# Shaping a nanobody to a biotin/lipoyl-binding carrier protein

A tryptophan, the only one in its chain, sits on a strand of our target, a biotin/lipoyl-binding carrier protein from Actinomycetes. We approach this site with a nanobody. Nothing here is measured: a model predicts every structure and every effect on binding.

Target sequence: MPGRRGSPSQAPPHRHLTGGRTGGAPVAEEVRAEMVANVWKVVAAQGDTVDDGDVLVILESMKMEIPVVVETAGTVTELRVGEGDVVQEGDVIAVID

Starting nanobody: QVQLQESGGGSVQAGGSLKLSCAASGRTSKIILMGWFRQAPGQDREFVATIYSKGIANYADSVKGRFTISRDNAKNTGYLQMNSLKPEDTAVYYCAALVYESGSNPGLYWYWGQGTQVTVSS

In silico complex, binder last:
Amino acid sequence: MPGRRGSPSQAPPHRHLTGGRTGGAPVAEEVRAEMVANVWKVVAAQGDTVDDGDVLVILESMKMEIPVVVETAGTVTELRVGEGDVVQEGDVIAVID
Amino acid sequence: QVQLQESGGGSVQAGGSLKLSCAASGRTSKIILMGWFRQAPGQDREFVATIYSKGIANYADSVKGRFTISRDNAKNTGYLQMNSLKPEDTAVYYCAALVYESGSNPGLYWYWGQGTQVTVSS
């Protein structure tokens, strides 16, 4: 079970890995959508201090929940999406600096 | 490495209540989501409820209004209060946790308990 993607008995696989892409210091992290999805919940707010693993937003695609997490601690300097928005692959959801 | 231990299962007559608990141990600092899934004999495992660390919860339509999920982040324990139980709620109930792990293979990983039987008789 640990480290395995998806569920062993077909529980919905509404989680997936978000790869880290931060470059050198002190570069802001741009958190991007990895697929077309609806923004179901916005969990963080602009100005929030966040640590790696904190949830920024929860997306929904094909009836699956997809939590979008921070990979580098920082402050949410931009939040570019609201609940009910549709995002496309590559869209910036938030900037963490 | 997270281990999940369910408790609180048992037998109850229709209309009754049970409260399930799920204690997480191990590397529990970044449990994003705790949840409950269930599996009746001959059926696929199905979603029941989930709750994020900040309290956002989601429920299967079949249990809305009857079940309440909660979690105590300080104790790394999740709960499922099941009211107005029906025979169709009979199943093995599995606790699950989605954990963010940093390190050489960073990402989100699912962990599962071994299940606890809930039996609702007419």

Residues are numbered sequentially along each chain, with no antibody numbering scheme. At the outset, the binder's CDR2 loop lies against the target's W40, K41, I58, E65 and P67. Its CDR3 meets target D52, G53, P67 and V69, and its CDR1 reaches target D52 and D54. Each round makes substitutions in the running best and is compared with it.

## Round 1: Positions 52 and 109

True or false: Y to F at position 52, with Y to R at position 109, strengthens predicted binding.

Result: False; predicted binding gets much weaker, and the starting design stays.

Binder Y52 in CDR2 rests on target I58 and P67 and hydrogen-bonds to E65, while binder Y109 in CDR3 has no stable contact. The variant cannot be placed reliably. Phenylalanine keeps the ring but lacks the hydroxyl, so a lost bond to target E65 is a plausible cause, though the arginine may contribute.

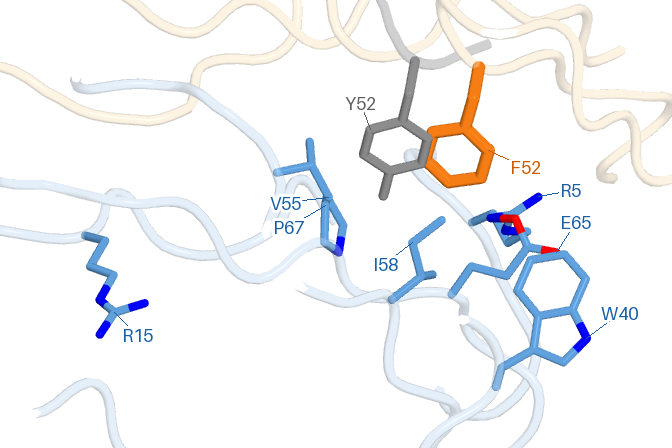
Y to F at position 52 near target I58, E65 and P67, with the old side chain gray, the new one orange and target residues blue. Each close-up shows one of several predicted models, with close polar atoms joined by dashes; the discussion ignores those that don't recur across predictions.

## Round 2: Positions 100 and 111

Say we engineer Y to W at position 100 and Y to M at position 111. Gain, loss, or no real change in predicted binding?

Result: No real change, so the running best stays.

Binder Y100 in CDR3 covers target D52, G53 and V69. In a shifted pose, the larger tryptophan also reaches target H16 and E71 and hydrogen-bonds to D52. Binder K30 gains contact with target G53, and binder S102 bonds to target D52. Position 111 makes no lasting contact either way. Extra contacts evidently do not guarantee a better prediction.

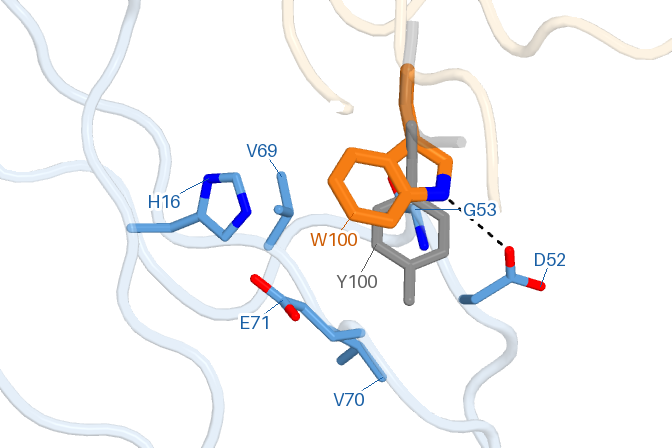
Y to W at position 100, with target H16, D52, G53, V69 and E71.

## Round 3: Positions 56 and 110

Does I to L at position 56, with W to D at position 110, reduce predicted binding?

Result: Yes, it reduces it, and we keep neither substitution.

Binder I56 in CDR2 leans on target K41 and I58, while binder W110 in CDR3 only grazes target H14. The variant's placement is uncertain. Leucine branches differently and may fit less snugly, but swapping a large ring for a charge could also unsettle CDR3.

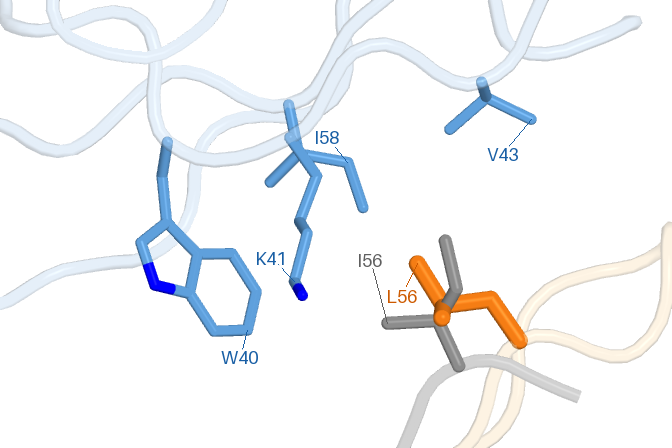
I to L at position 56, with target W40, K41, V43 and I58.

## Round 4: Positions 57 and 101

Does the variant with A to D at position 57 and E to I at position 101 improve predicted binding?

Result: Yes, an improvement, and it becomes the running best.

Binder position 57 only brushes target W40 before and after, and position 101 has no persistent contact. Binder K30 even loses its hydrogen bond to the backbone of target D52. The contacts do not explain this gain.

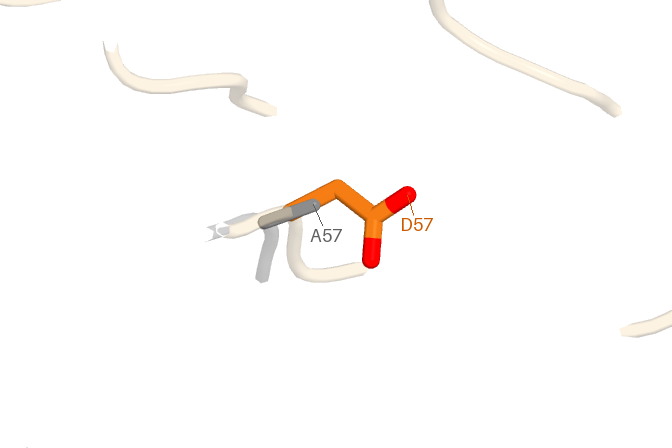
A to D at position 57, with no target residue close enough to draw.

## Round 5: Positions 56 and 108

Which direction does predicted affinity move with I to D at position 56 and L to K at position 108?

Result: Sharply downward; the running best stands.

Binder I56 now sits against target W40, K41 and I58, and binder L108 in CDR3 touches target V69. No dependable pose emerges for the variant. Both substitutions put a charge at a largely nonpolar contact, where shedding water is costly, so either could be responsible.

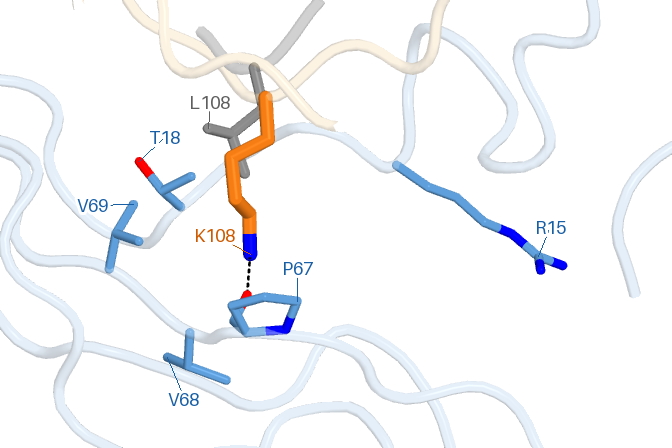
L to K at position 108, with target R15, P67, V68 and V69.

## Round 6: Positions 50 and 52

True or false: T to R at position 50, with Y to I at position 52, strengthens predicted binding.

Result: False; predicted binding gets far weaker, and both are dropped.

Binder T50 and Y52 each hydrogen-bond to target E65, and the variant has no trustworthy pose. Isoleucine cannot make that bond. Arginine could pair with a glutamate in principle, but may be too long for a space that suits threonine.

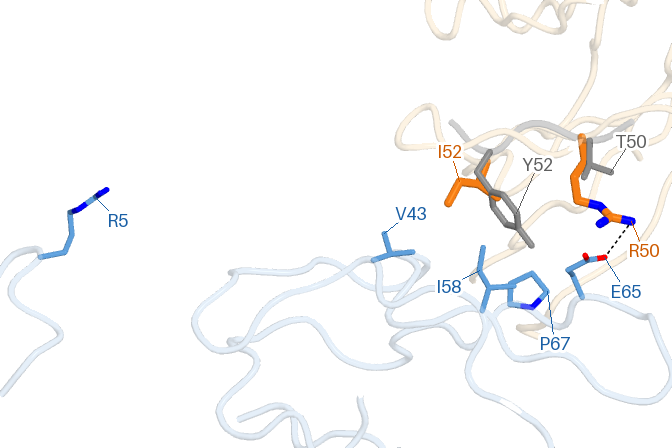
Y to I at position 52 and T to R at position 50, with target I58, E65 and P67.

## Round 7: Positions 52 and 57

Say we engineer Y to H at position 52 and D to L at position 57. Gain, loss, or no real change in predicted binding?

Result: A large loss, so the running best is unchanged.

Again the model cannot settle on a pose. Histidine can hydrogen-bond, but may be too short to reach target E65 while covering I58 and P67 as tyrosine does. Binder D57 only skims target W40, yet it arrived with a gain, so its removal may matter too.

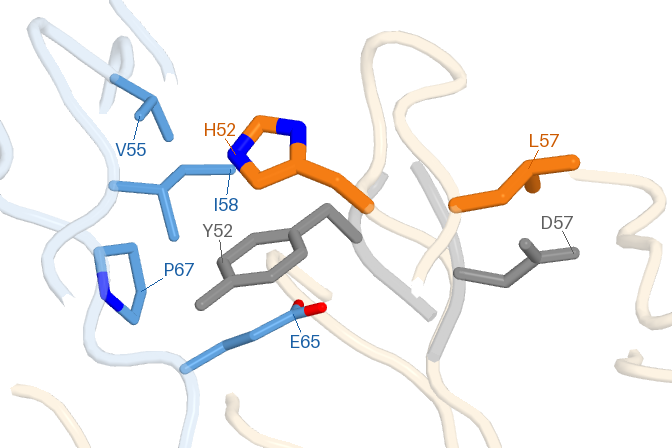
Y to H at position 52 and D to L at position 57, with target V55, I58, E65 and P67.

## Round 8: Positions 32 and 104

Does I to V at position 32, with S to P at position 104, reduce predicted binding?

Result: No, it increases it, and both carry forward.

Binder I32 in CDR1 presses on target V55, whereas the smaller valine only grazes G53 and V55. Position 104 has no regular contact either way, and binder L98 picks up target P12. Proline might stiffen CDR3, or valine might relieve crowding; this round cannot separate them.

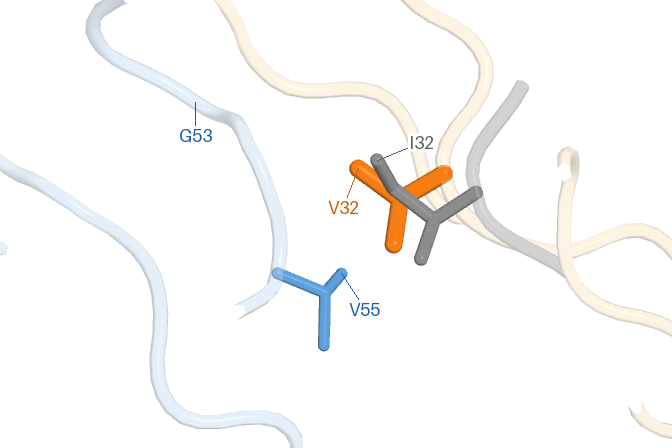
I to V at position 32, with target G53 and V55.

## Round 9: Positions 32 and 58

Does the variant with V to M at position 32 and N to M at position 58 improve predicted binding?

Result: No, a severe regression, which we discard.

Binder N58 in CDR2 touches target P8 and W40, and hydrogen-bonds to E65 and the P8 backbone. The variant has no convincing pose. Methionine cannot replace those bonds, and at position 32 it may be too long for the lightly touched spot beside target G53 and V55.

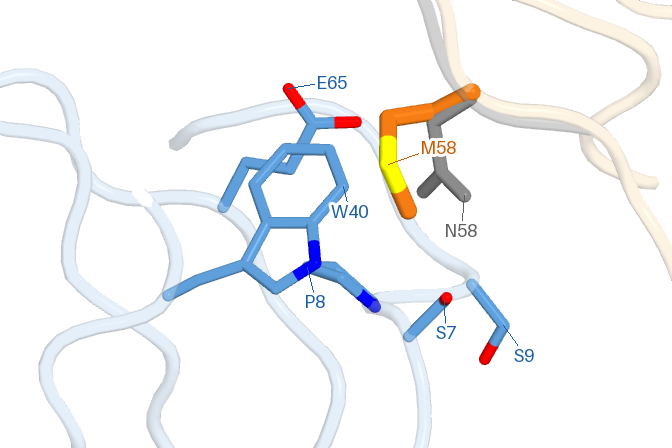
N to M at position 58, laid onto the earlier design's pose, with target P8, W40 and E65.

## Round 10: Positions 108 and 109

Which direction does predicted affinity move with L to F at position 108 and Y to L at position 109?

Result: Steeply downward; we keep the running best.

Binder L108 contacts target V69 and forms a backbone-to-backbone hydrogen bond with target R15. Binder Y109 now lies against target H16 and hydrogen-bonds to it. The variant cannot be positioned with confidence. Leucine at 109 lacks a bonding side chain, and phenylalanine at 108 may be too bulky.

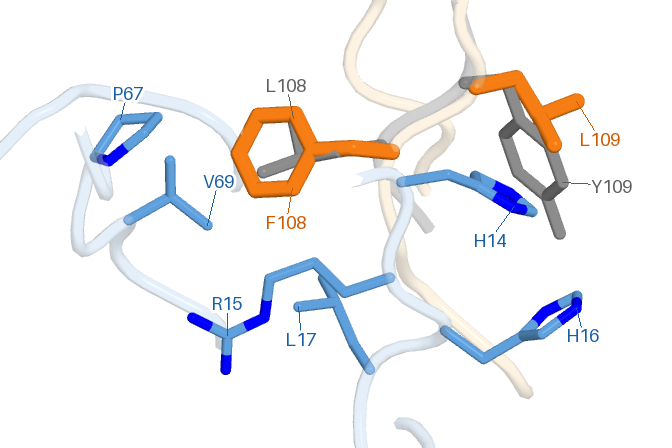
L to F at position 108 and Y to L at position 109, laid onto the earlier design's pose, with target R15, H16 and V69.

## Round 11: Positions 107 and 108

True or false: G to F at position 107, with L to F at position 108, strengthens predicted binding.

Result: False; predicted binding falls a long way, and neither is kept.

Binder G107 only brushes target R15, H16 and L17, while F107 settles against R15 and H16. Binder F108 touches target H16, P67 and V69, but the backbone bond to R15 is gone. Both losing variants with F108 hint at a poor fit there, though losing glycine's flexibility could also strain the loop.

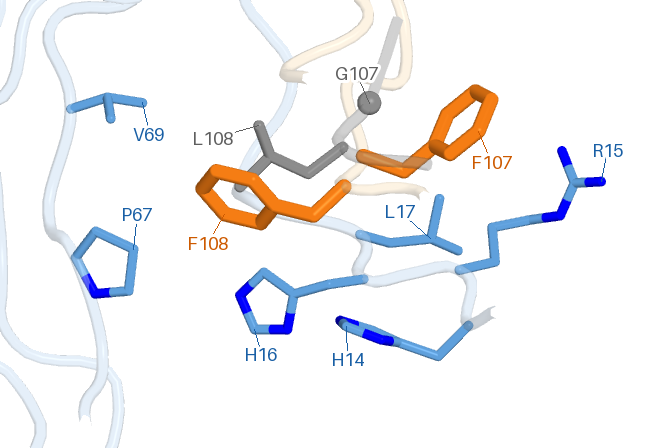
L to F at position 108 and G to F at position 107, with target R15, H16, P67 and V69.

## Round 12: Positions 33, 98 and 109

Say we engineer L to V at position 33, L to Q at position 98 and Y to H at position 109. Gain, loss, or no real change in predicted binding?

Result: Gain, and all three enter the running best.

The pose shifts. Binder positions 33 and 98 give up target P12, with Q98 only skimming P8 and P67, and position 109 releases target H16. Binder W110 leaves target A11 and P12, while binder F37 and F47 meet target R4 and binder P106 meets target R15. Contacts with the target's N-terminal stretch are reshuffled, and no single substitution can take the credit.

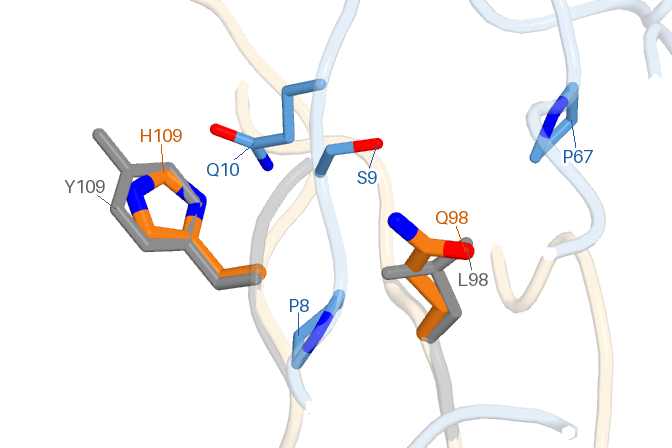
L to Q at position 98 and Y to H at position 109, with the old binder laid onto the new pose, near target P8, S9, Q10 and P67.

## Round 13: Positions 100 and 109

Does Y to W at position 100, with H to Y at position 109, reduce predicted binding?

Result: No, it increases it, giving a new running best.

Binder W100 keeps target D52, G53 and V69, adds E71 and hydrogen-bonds to D52, presumably through its ring NH. The restored binder Y109 rests on target P13, where histidine had no stable partner. As the pose shifts, binder K30 gains target G53, and binder F37 and F47 leave target R4. Since W100 brought no net gain in round 2, any benefit may depend on the accompanying substitutions.

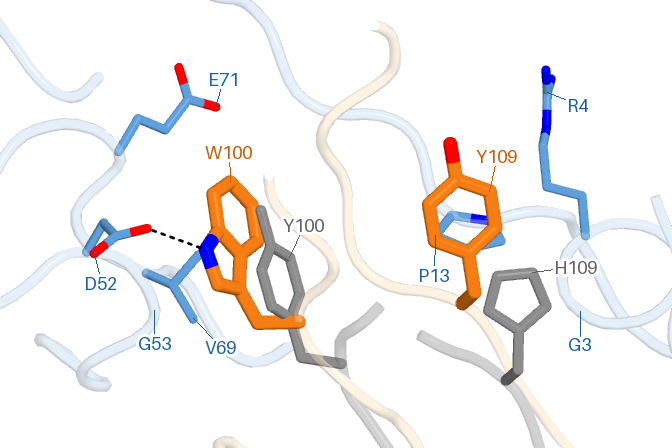
Y to W at position 100 and H to Y at position 109, with target P13, D52, G53, V69 and E71.

## Round 14: Positions 30 and 107

Does the variant with K to Q at position 30 and G to D at position 107 improve predicted binding?

Result: No, a large regression; the running best remains.

Binder K30 touches target G53 and forms a salt bridge with D54. Neutral glutamine manages only a hydrogen bond to the G53 backbone. Binder D107 grazes target P13 and R15, where glycine had no steady partner. Binder F47 and P106 gain target R4 and R15 respectively, but binder L108 loses target V69 and binder Y109 loses target P13. Both the missing charge pair and a disturbed CDR3 are plausible causes.

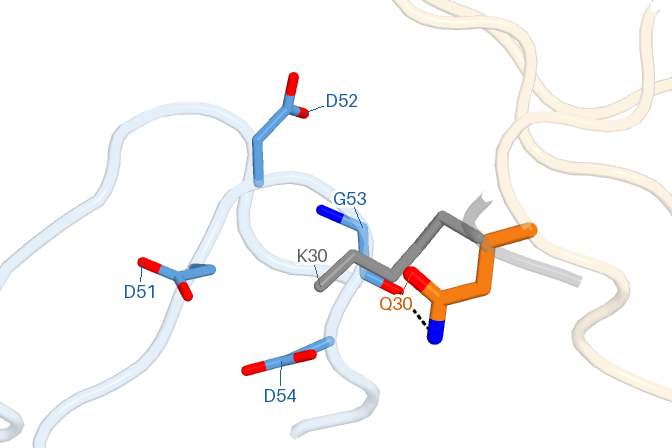
K to Q at position 30, with target D51, D52, G53 and D54.

## Round 15: Positions 56 and 111

Which direction does predicted affinity move with I to T at position 56 and Y to F at position 111?

Result: Downward, so neither carries forward.

Binder T56 keeps isoleucine's contacts with target W40 and K41 but loses I58, and binder Y109 slips off target P13. Position 111 still has no lasting contact. The smaller, more polar threonine probably fills this nonpolar patch less well.

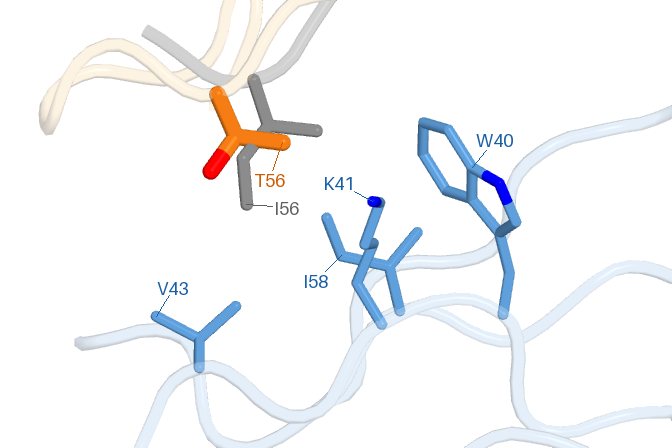
I to T at position 56, with target W40, K41, V43 and I58.

## Round 16: Positions 56, 57 and 100

True or false: I to Q at position 56, D to I at position 57 and W to K at position 100 together strengthen predicted binding.

Result: False; predicted binding gets much weaker, and the running best holds.

The variant has no reliable pose. Glutamine brings a polar group to target W40, K41 and I58, and binder position 57 loses the aspartate that brushed W40. Lysine might suit target D52 and E71 by charge, but it lacks tryptophan's broad face for G53 and V69. The blame cannot be divided.

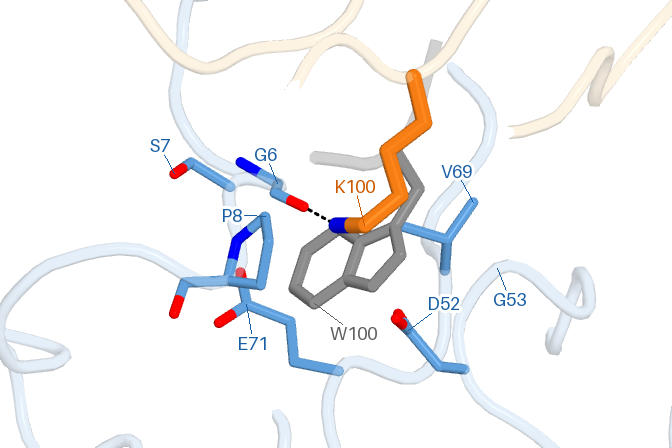
W to K at position 100, with target D52, G53, V69 and E71.

## What this target wants

The best design overall comes from round 13. It is predicted to bind far better than the start, with a confidently modelled interface. It carries V32, V33, D57, Q98, W100, I101 and P104.

Final nanobody: QVQLQESGGGSVQAGGSLKLSCAASGRTSKIVVMGWFRQAPGQDREFVATIYSKGIDNYADSVKGRFTISRDNAKNTGYLQMNSLKPEDTAVYYCAAQVWISGPNPGLYWYWGQGTQVTVSS

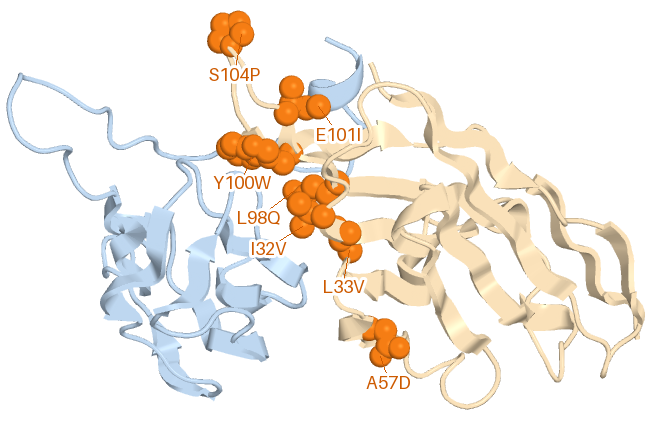
The whole final complex, with the target pale blue, the binder pale orange and side chains that differ from the start as orange spheres.

Because substitutions always come in groups, preferences at single positions are inferences. In CDR2, the predictions favor hydrogen-bonding side chains around target E65: binder T50, Y52 and N58. Tyrosine also covers target I58 and P67, and asparagine touches target W40. Binder position 56 appears to need isoleucine's nonpolar shape against target W40, K41 and I58, since every variant replacing it fares worse.

In CDR1, the predictions favor a positive charge at binder position 30 for target D54, and a small nonpolar residue at 32, where valine ends up against target P67. In CDR3, they favor a broad aromatic at 100 over target D52, G53 and V69, and leucine at 108 against target V69. Binder Y109 meets target P13, but contacts with the target's N-terminal stretch come and go and deserve less trust.

The predictions argue against removing bonding partners of target E65, placing polar or charged groups at binder position 56, adding charge or bulk at 108, and replacing G107. They also warn against judging a design by added contacts alone, since several favored variants change positions that hardly meet the target.